Biochemist: The target is outer membrane protein assembly factor BamE, from Sphingomonadales.

Target sequence: MGLLVVFLASTITYGFKTGHLPVRPFDSDRWKRVERVDDHARIRMIEHLLWSGKLDGLSRGELVALLGPPSDTAYFREHDYVYRLGDERSLFSIDSEWLVLDVDASGRVSRYEVVRD

Starting nanobody, numbered sequentially along its chain: EVQLVESGGGQVETGGSLRLSCQASGSTSSIELMAWFRQRPGKEREFVATIDSSSSRATYGSSVKGRFTISRDNAKSTVYLQMNSLKPEDTAVYYCYALGGSFNSWGQGTQVTVSS

Structural biologist: However plausible they look, these structures and binding effects are computed, not measured.

Biochemist: The first mutant is L33G+R57L+Y97S. In the binder, L33 rests on target R60 and G61, R57 lies near the like-charged target R108, and Y97 sits against target P69. These mutations would impair recognition of the target. True?

Structural biologist: True, predicted recognition is severely impaired, and no reliable bound arrangement emerges. Shrinking binder L33 and Y97 probably strips away useful packing, though the three effects can't be separated. The starting design remains the parent.

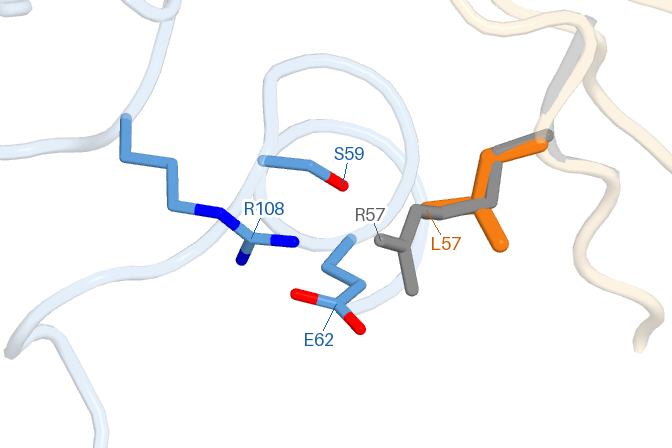
R57L laid onto the parent's pose, with the old side chain gray, the new one orange, and target S59, E62 and R108 blue. The close-ups each come from a single predicted structure, whose polar contacts are dashed; the discussion ignores those that don't recur across predictions.

Biochemist: Binder D52, in CDR2, only grazes target R60, while L99, in CDR3, lies against target P70 and Y81. Does D52E+L99H confer improved recognition?

Structural biologist: Yes, predicted recognition improves, and this becomes the parent. E52 forms a salt bridge with target R60, packs against it, and hydrogen-bonds to its backbone and to target S59. H99 stays against target Y81 and hydrogen-bonds to the D80 backbone. Glutamate's extra reach and histidine's polar ring may both help.

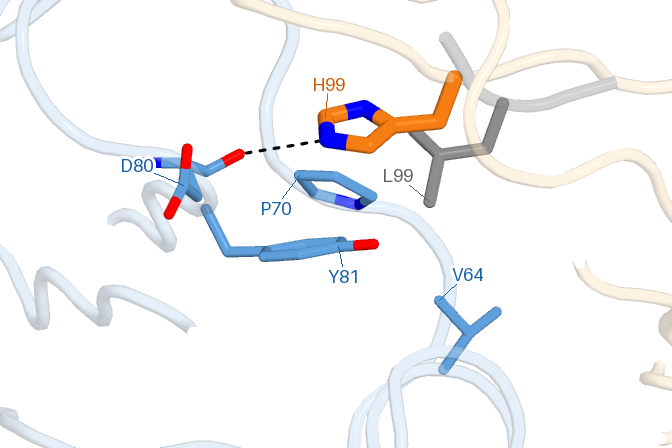
L99H with target V64, P70, D80 and Y81.

Biochemist: Binder E52 now holds target S59 and R60, and Y97 still meets target P69. Does E52T+Y97D leave binding intact?

Structural biologist: No, it greatly impairs predicted binding, leaving no convincing complex. Threonine is probably too short to replace glutamate's bonds, and aspartate puts a charge where an aromatic ring covered proline.

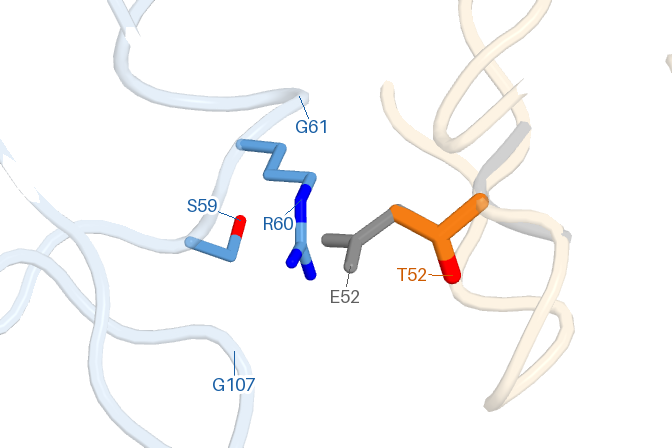
E52T laid onto the parent's pose, with target S59, R60, G61 and G107.

Biochemist: Binder E32, in CDR1, lies against target R60 and makes a salt bridge with it. G101, in CDR3, just brushes target H79 and D80. E32L+G101R would impair recognition. True?

Structural biologist: Not true; recognition is predicted to improve, and both mutations carry forward. L32 keeps the packing against target R60 without the charge pair. R101 gains a salt bridge to target D80 and hydrogen bonds to the R77 and E78 backbones, while binder N104 bonds to target D72 and the P70 backbone. Wider engagement of these loops may help, but neither mutation is tested alone.

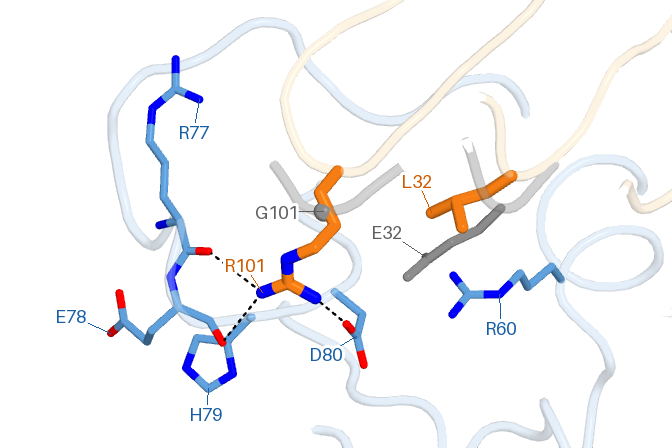
G101R and E32L with target R60, R77, E78, H79 and D80.

Biochemist: In this parent, E52 hydrogen-bonds to target S59 and the R60 and G61 backbones. Binder S102, in CDR3, hardly reaches target R77. Does E52Y+S102V confer improved recognition?

Structural biologist: No, modelled recognition worsens sharply, with no dependable placement of the binder. A bulky tyrosine probably can't mimic a carboxylate tucked against backbone, although S102V may contribute.

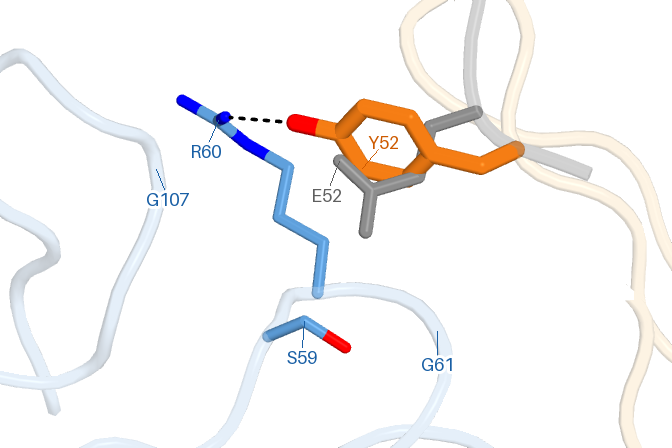
E52Y with target S59, R60, G61 and G107.

Biochemist: Binder T50, in CDR2, touches target G61, and R101 engages target R77, E78 and D80. Does T50V+R101I leave binding intact?

Structural biologist: Yes, predicted binding is essentially untouched, so the parent stays. V50 still touches target G61, while I101 makes no lasting contact. The arginine's bonds may matter less than their appearance suggests, unless valine compensates for their loss.

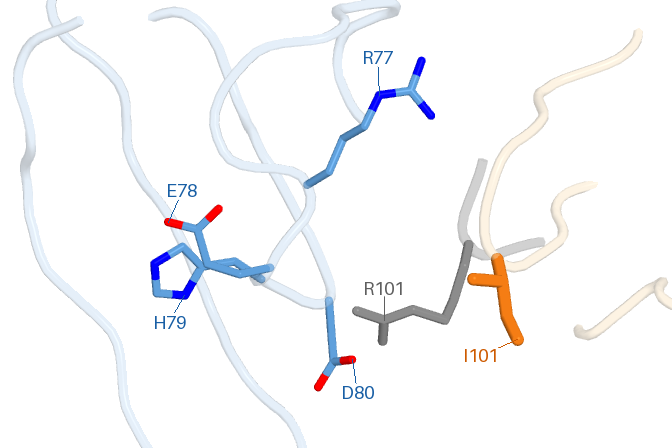
R101I with target R77, E78, H79 and D80.

Biochemist: Y97V+S102A changes the CDR3 ring on target P69 and the serine skimming target R77. It would impair recognition. True?

Structural biologist: True, and the predicted loss is large. A102 skims target R77 just as serine does, but V97 loses steady contact with the target. That points to position 97, where valine seems too short to cover the proline.

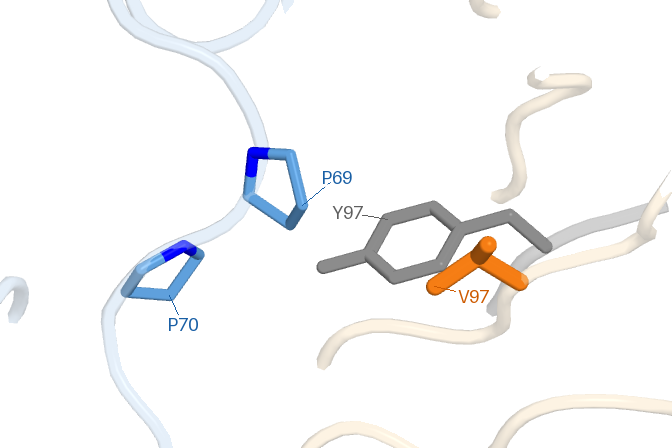
Y97V with target P69 and P70.

Biochemist: Binder L32 leans on target R60, and T59, in CDR2, on target G61 and E62. Does L32E+T59R confer improved recognition?

Structural biologist: No, predicted recognition is much worse, and the binding mode becomes uncertain. Earlier parents dock with glutamate at 32, so I suspect T59R. Arginine may be too large against this target helix, even with an acidic residue nearby.

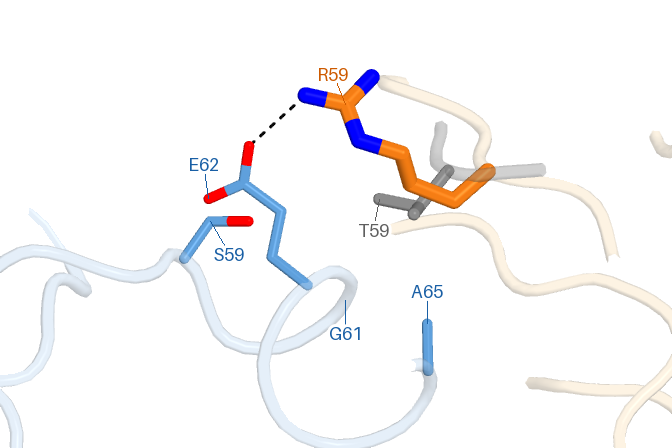
T59R with target S59, G61, E62 and A65.

Biochemist: Binder R57, in CDR2, touches target S59 and sits near the positive target R108. Binder Y97 covers target P69. Does R57E+Y97F leave binding intact?

Structural biologist: No, it impairs predicted binding. F97 keeps the proline contact, and E57 gains a salt bridge to target R108 but approaches the negative target E62. Binder T59 also loses its packing, and N104 its backbone bond. Reversing the charge may simply trade one repulsion for another.

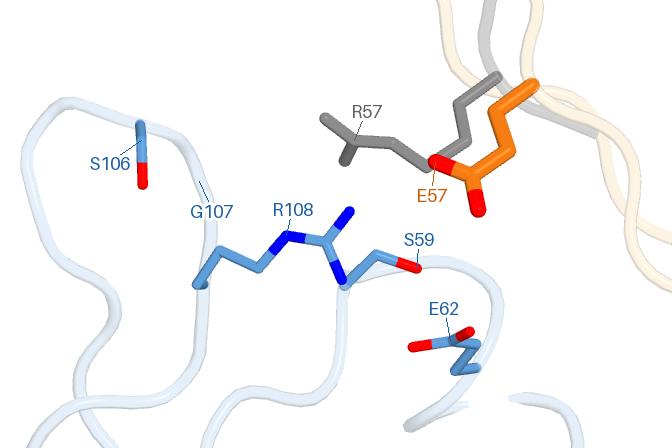
R57E with target S59, E62, S106, G107 and R108.

Biochemist: E52D+R57N+Y97F alters those same contacts with target S59 and P69, and shortens the glutamate bonded to target S59, R60 and G61. It would impair recognition. True?

Structural biologist: Not true; predicted recognition stays about steady, and the parent is kept. D52 exchanges the hydrogen bonds for a salt bridge with target R60, N57 has no stable contact, and F97 covers target P69 and P70. In this combination, neither the tyrosine hydroxyl nor the binder's arginine seems essential.

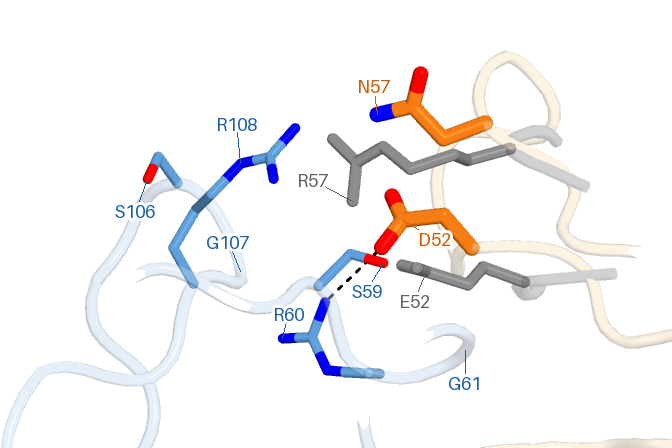
E52D and R57N with target S59, R60, G61 and R108.

Biochemist: Binder H99 both lies against target Y81 and hydrogen-bonds to it, while E52 grips target S59 through G61. Does E52D+H99L confer improved recognition?

Structural biologist: No, computed recognition falls steeply. D52 again pairs with target R60, but L99 touches target P70 instead of Y81. Since the previous mutant tolerates E52D, losing histidine's polar contact is the likelier cause, though the backgrounds differ.

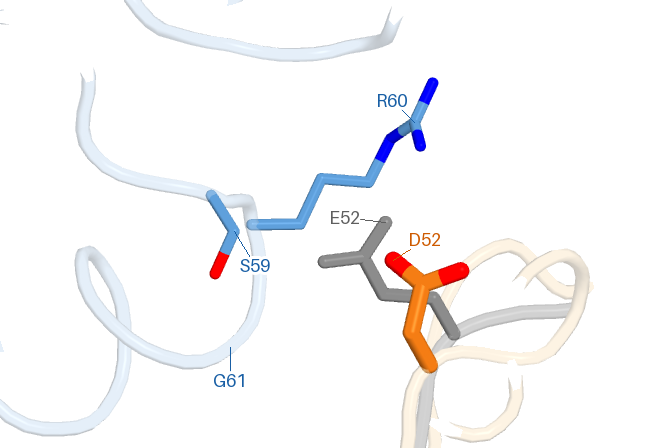
E52D with target S59, R60 and G61.

Biochemist: Binder T50 sits against target G61, whose backbone E52 also engages. Does T50Y+E52D leave binding intact?

Structural biologist: No, predicted binding is badly impaired, with no credible docking. As valine at 50 and aspartate at 52 are tolerated in other mutants, tyrosine probably crowds the target helix.

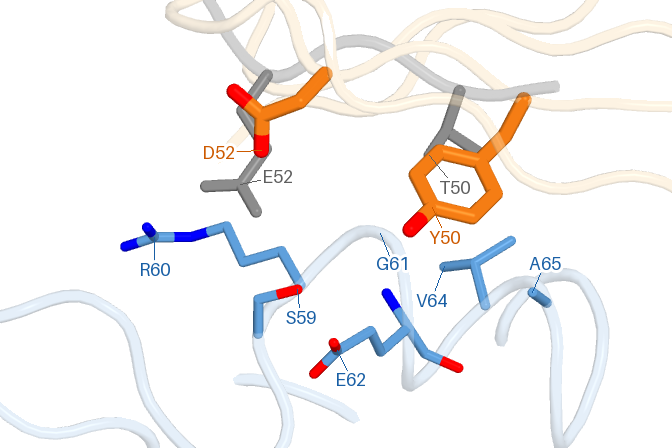
T50Y and E52D with target S59, R60, G61, E62, V64 and A65.

Biochemist: Binder L33, in CDR1, contacts target R60 and V64, R57 touches target S59, and N104, in CDR3, bonds to target P70 and D72. L33S+R57H+N104D would impair recognition. True?

Structural biologist: True, recognition is expected to suffer greatly, and no trustworthy pose appears. Serine may give up hydrophobic packing, and the new aspartate could repel target D72, but no single mutation can take the blame.

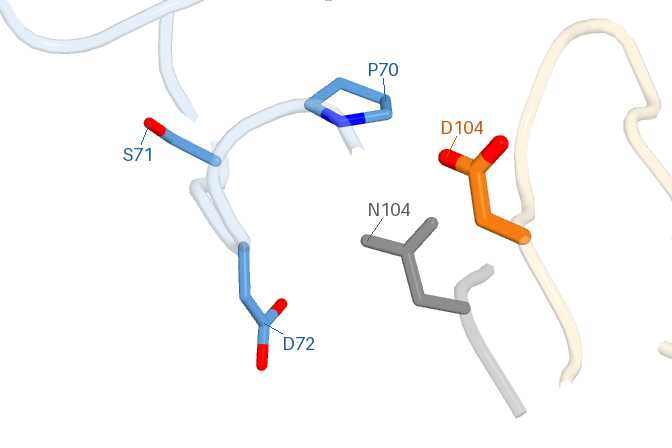
N104D with target P70, S71 and D72.

Biochemist: Binder L33, E52 and R57 together surround target S59, R60, G61 and V64. Does L33R+E52M+R57I confer improved recognition?

Structural biologist: No, predicted recognition worsens drastically, without a well-defined complex. The new arginine would sit near the positive target R60, and methionine lacks the carboxylate that bonds there. Either could be costly.

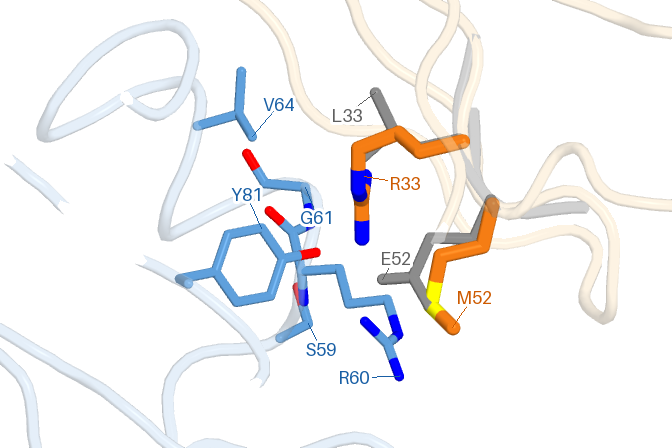
L33R and E52M laid onto the parent's pose, with target S59, R60, G61, V64 and Y81.

Biochemist: Binder L32 meets target R60, T59 meets target G61 and E62, and R101 bonds to target R77, E78 and D80. Does L32R+T59Y+R101F leave binding intact?

Structural biologist: No, modelled binding is far poorer, and the new contacts can't be read reliably. Repulsion from target R60 and crowding at binder position 59 are plausible causes. Losing R101 is tolerated in T50V+R101I, although phenylalanine could bring its own problems.

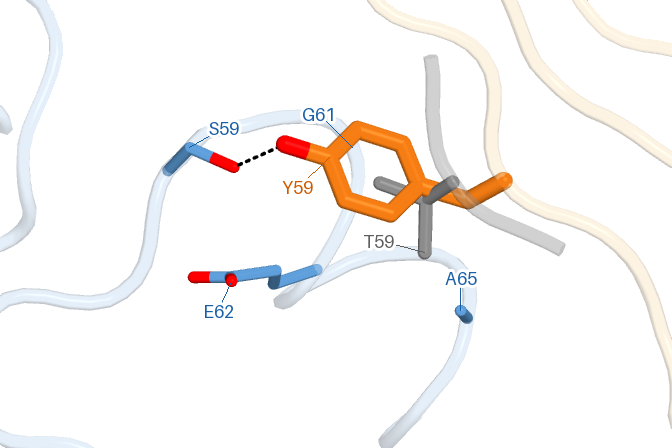
T59Y with target S59, G61, E62 and A65.

Biochemist: E52D+R57G+N104S shortens the binder side chains that reach target S59 through G61, P70 and D72. It would impair recognition. True?

Structural biologist: True, predicted recognition is impaired. D52 only grazes target R60, G57 makes no steady contact, and S104 scarcely reaches target P70. Here aspartate forms no salt bridge, so the lost hydrogen bonds seem to go uncompensated.

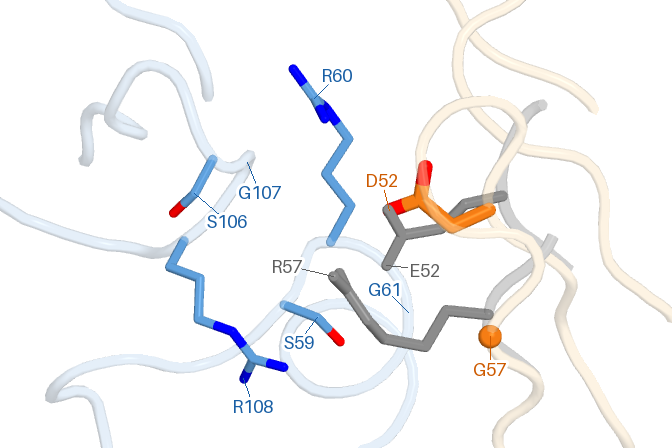
E52D and R57G with target S59, R60, G61 and R108.

Biochemist: Binder T28, in CDR1, has no lasting target contact, L33 rests on target R60 and V64, and T50 on target G61. Does T28I+L33V+T50S confer improved recognition?

Structural biologist: Yes, predicted recognition improves, making this the parent. V33 fits against target R60 and G61, S50 hydrogen-bonds to the G61 backbone, and binder framework residues F37 and F47 gain contact with target V64. Smaller side chains may let the helix settle more snugly. I28 still has no steady contact, so the interface doesn't explain any part it plays.

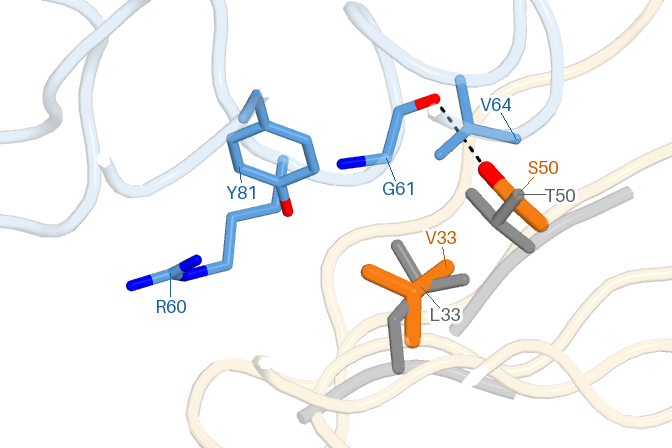
L33V and T50S with target R60, G61, V64 and Y81.

Biochemist: Binder L32 still touches target R60, E52 bonds to target S59 through G61, and N104 to the target P70 backbone. Does L32I+E52V+N104S leave binding intact?

Structural biologist: No, it severely impairs predicted binding, and the binder has no assured position. Valine can't supply glutamate's hydrogen bonds, which fits the poor showing of every mutant lacking an acid at 52, though all carry other mutations.

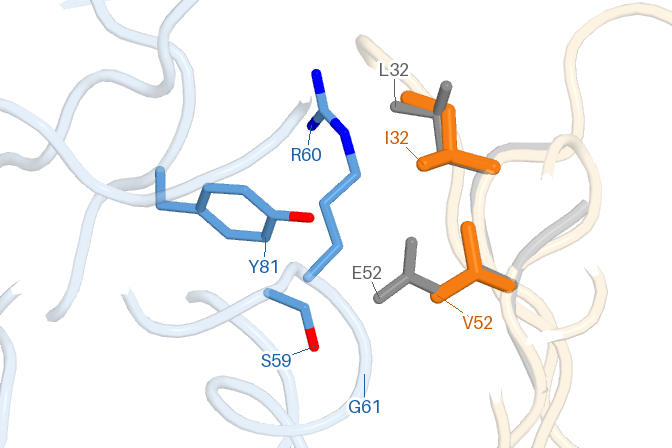
E52V and L32I laid onto the parent's pose, with target S59, R60, G61 and Y81.

Biochemist: Which design is best overall?

Structural biologist: The one carrying T28I+E32L+L33V+T50S+D52E+L99H+G101R. It is predicted to be far better than the start, with a confidently modelled interface.

Its sequence: EVQLVESGGGQVETGGSLRLSCQASGSISSILVMAWFRQRPGKEREFVASIESSSSRATYGSSVKGRFTISRDNAKSTVYLQMNSLKPEDTAVYYCYAHGRSFNSWGQGTQVTVSS

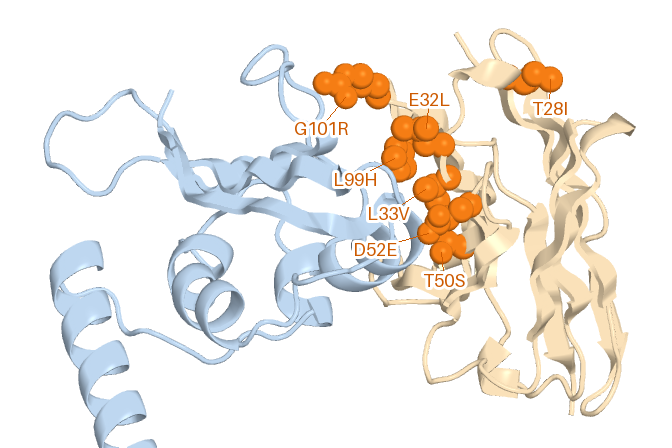
The whole final complex, with the target pale blue, the binder pale orange, and side chains that differ from the start as orange spheres.

Biochemist: What does this target want from a binder?

Structural biologist: Around target S59 through G61, the predictions favor an acid at binder 52, with glutamate reaching the backbone. They also favor nonpolar residues at 32 and 33, such as leucine and valine, and compact ones at 50 and 59, such as serine and threonine. Binder F37 and F47 cover target V64, and binder E44 pairs with target R33.

Along the target loops, they favor an aromatic ring at binder 97, joining F37 and W106 on target P69, histidine at 99 against target Y81, and probably asparagine at 104 for the target P70 backbone. Binder R101 suits target D80 but appears replaceable.

They argue against bulk at binder 50 or 59, arginine at 32 or 33, glycine or serine at 33, and losing the acid at 52 or the ring at 97. Each preference is an inference from mutations made in combination.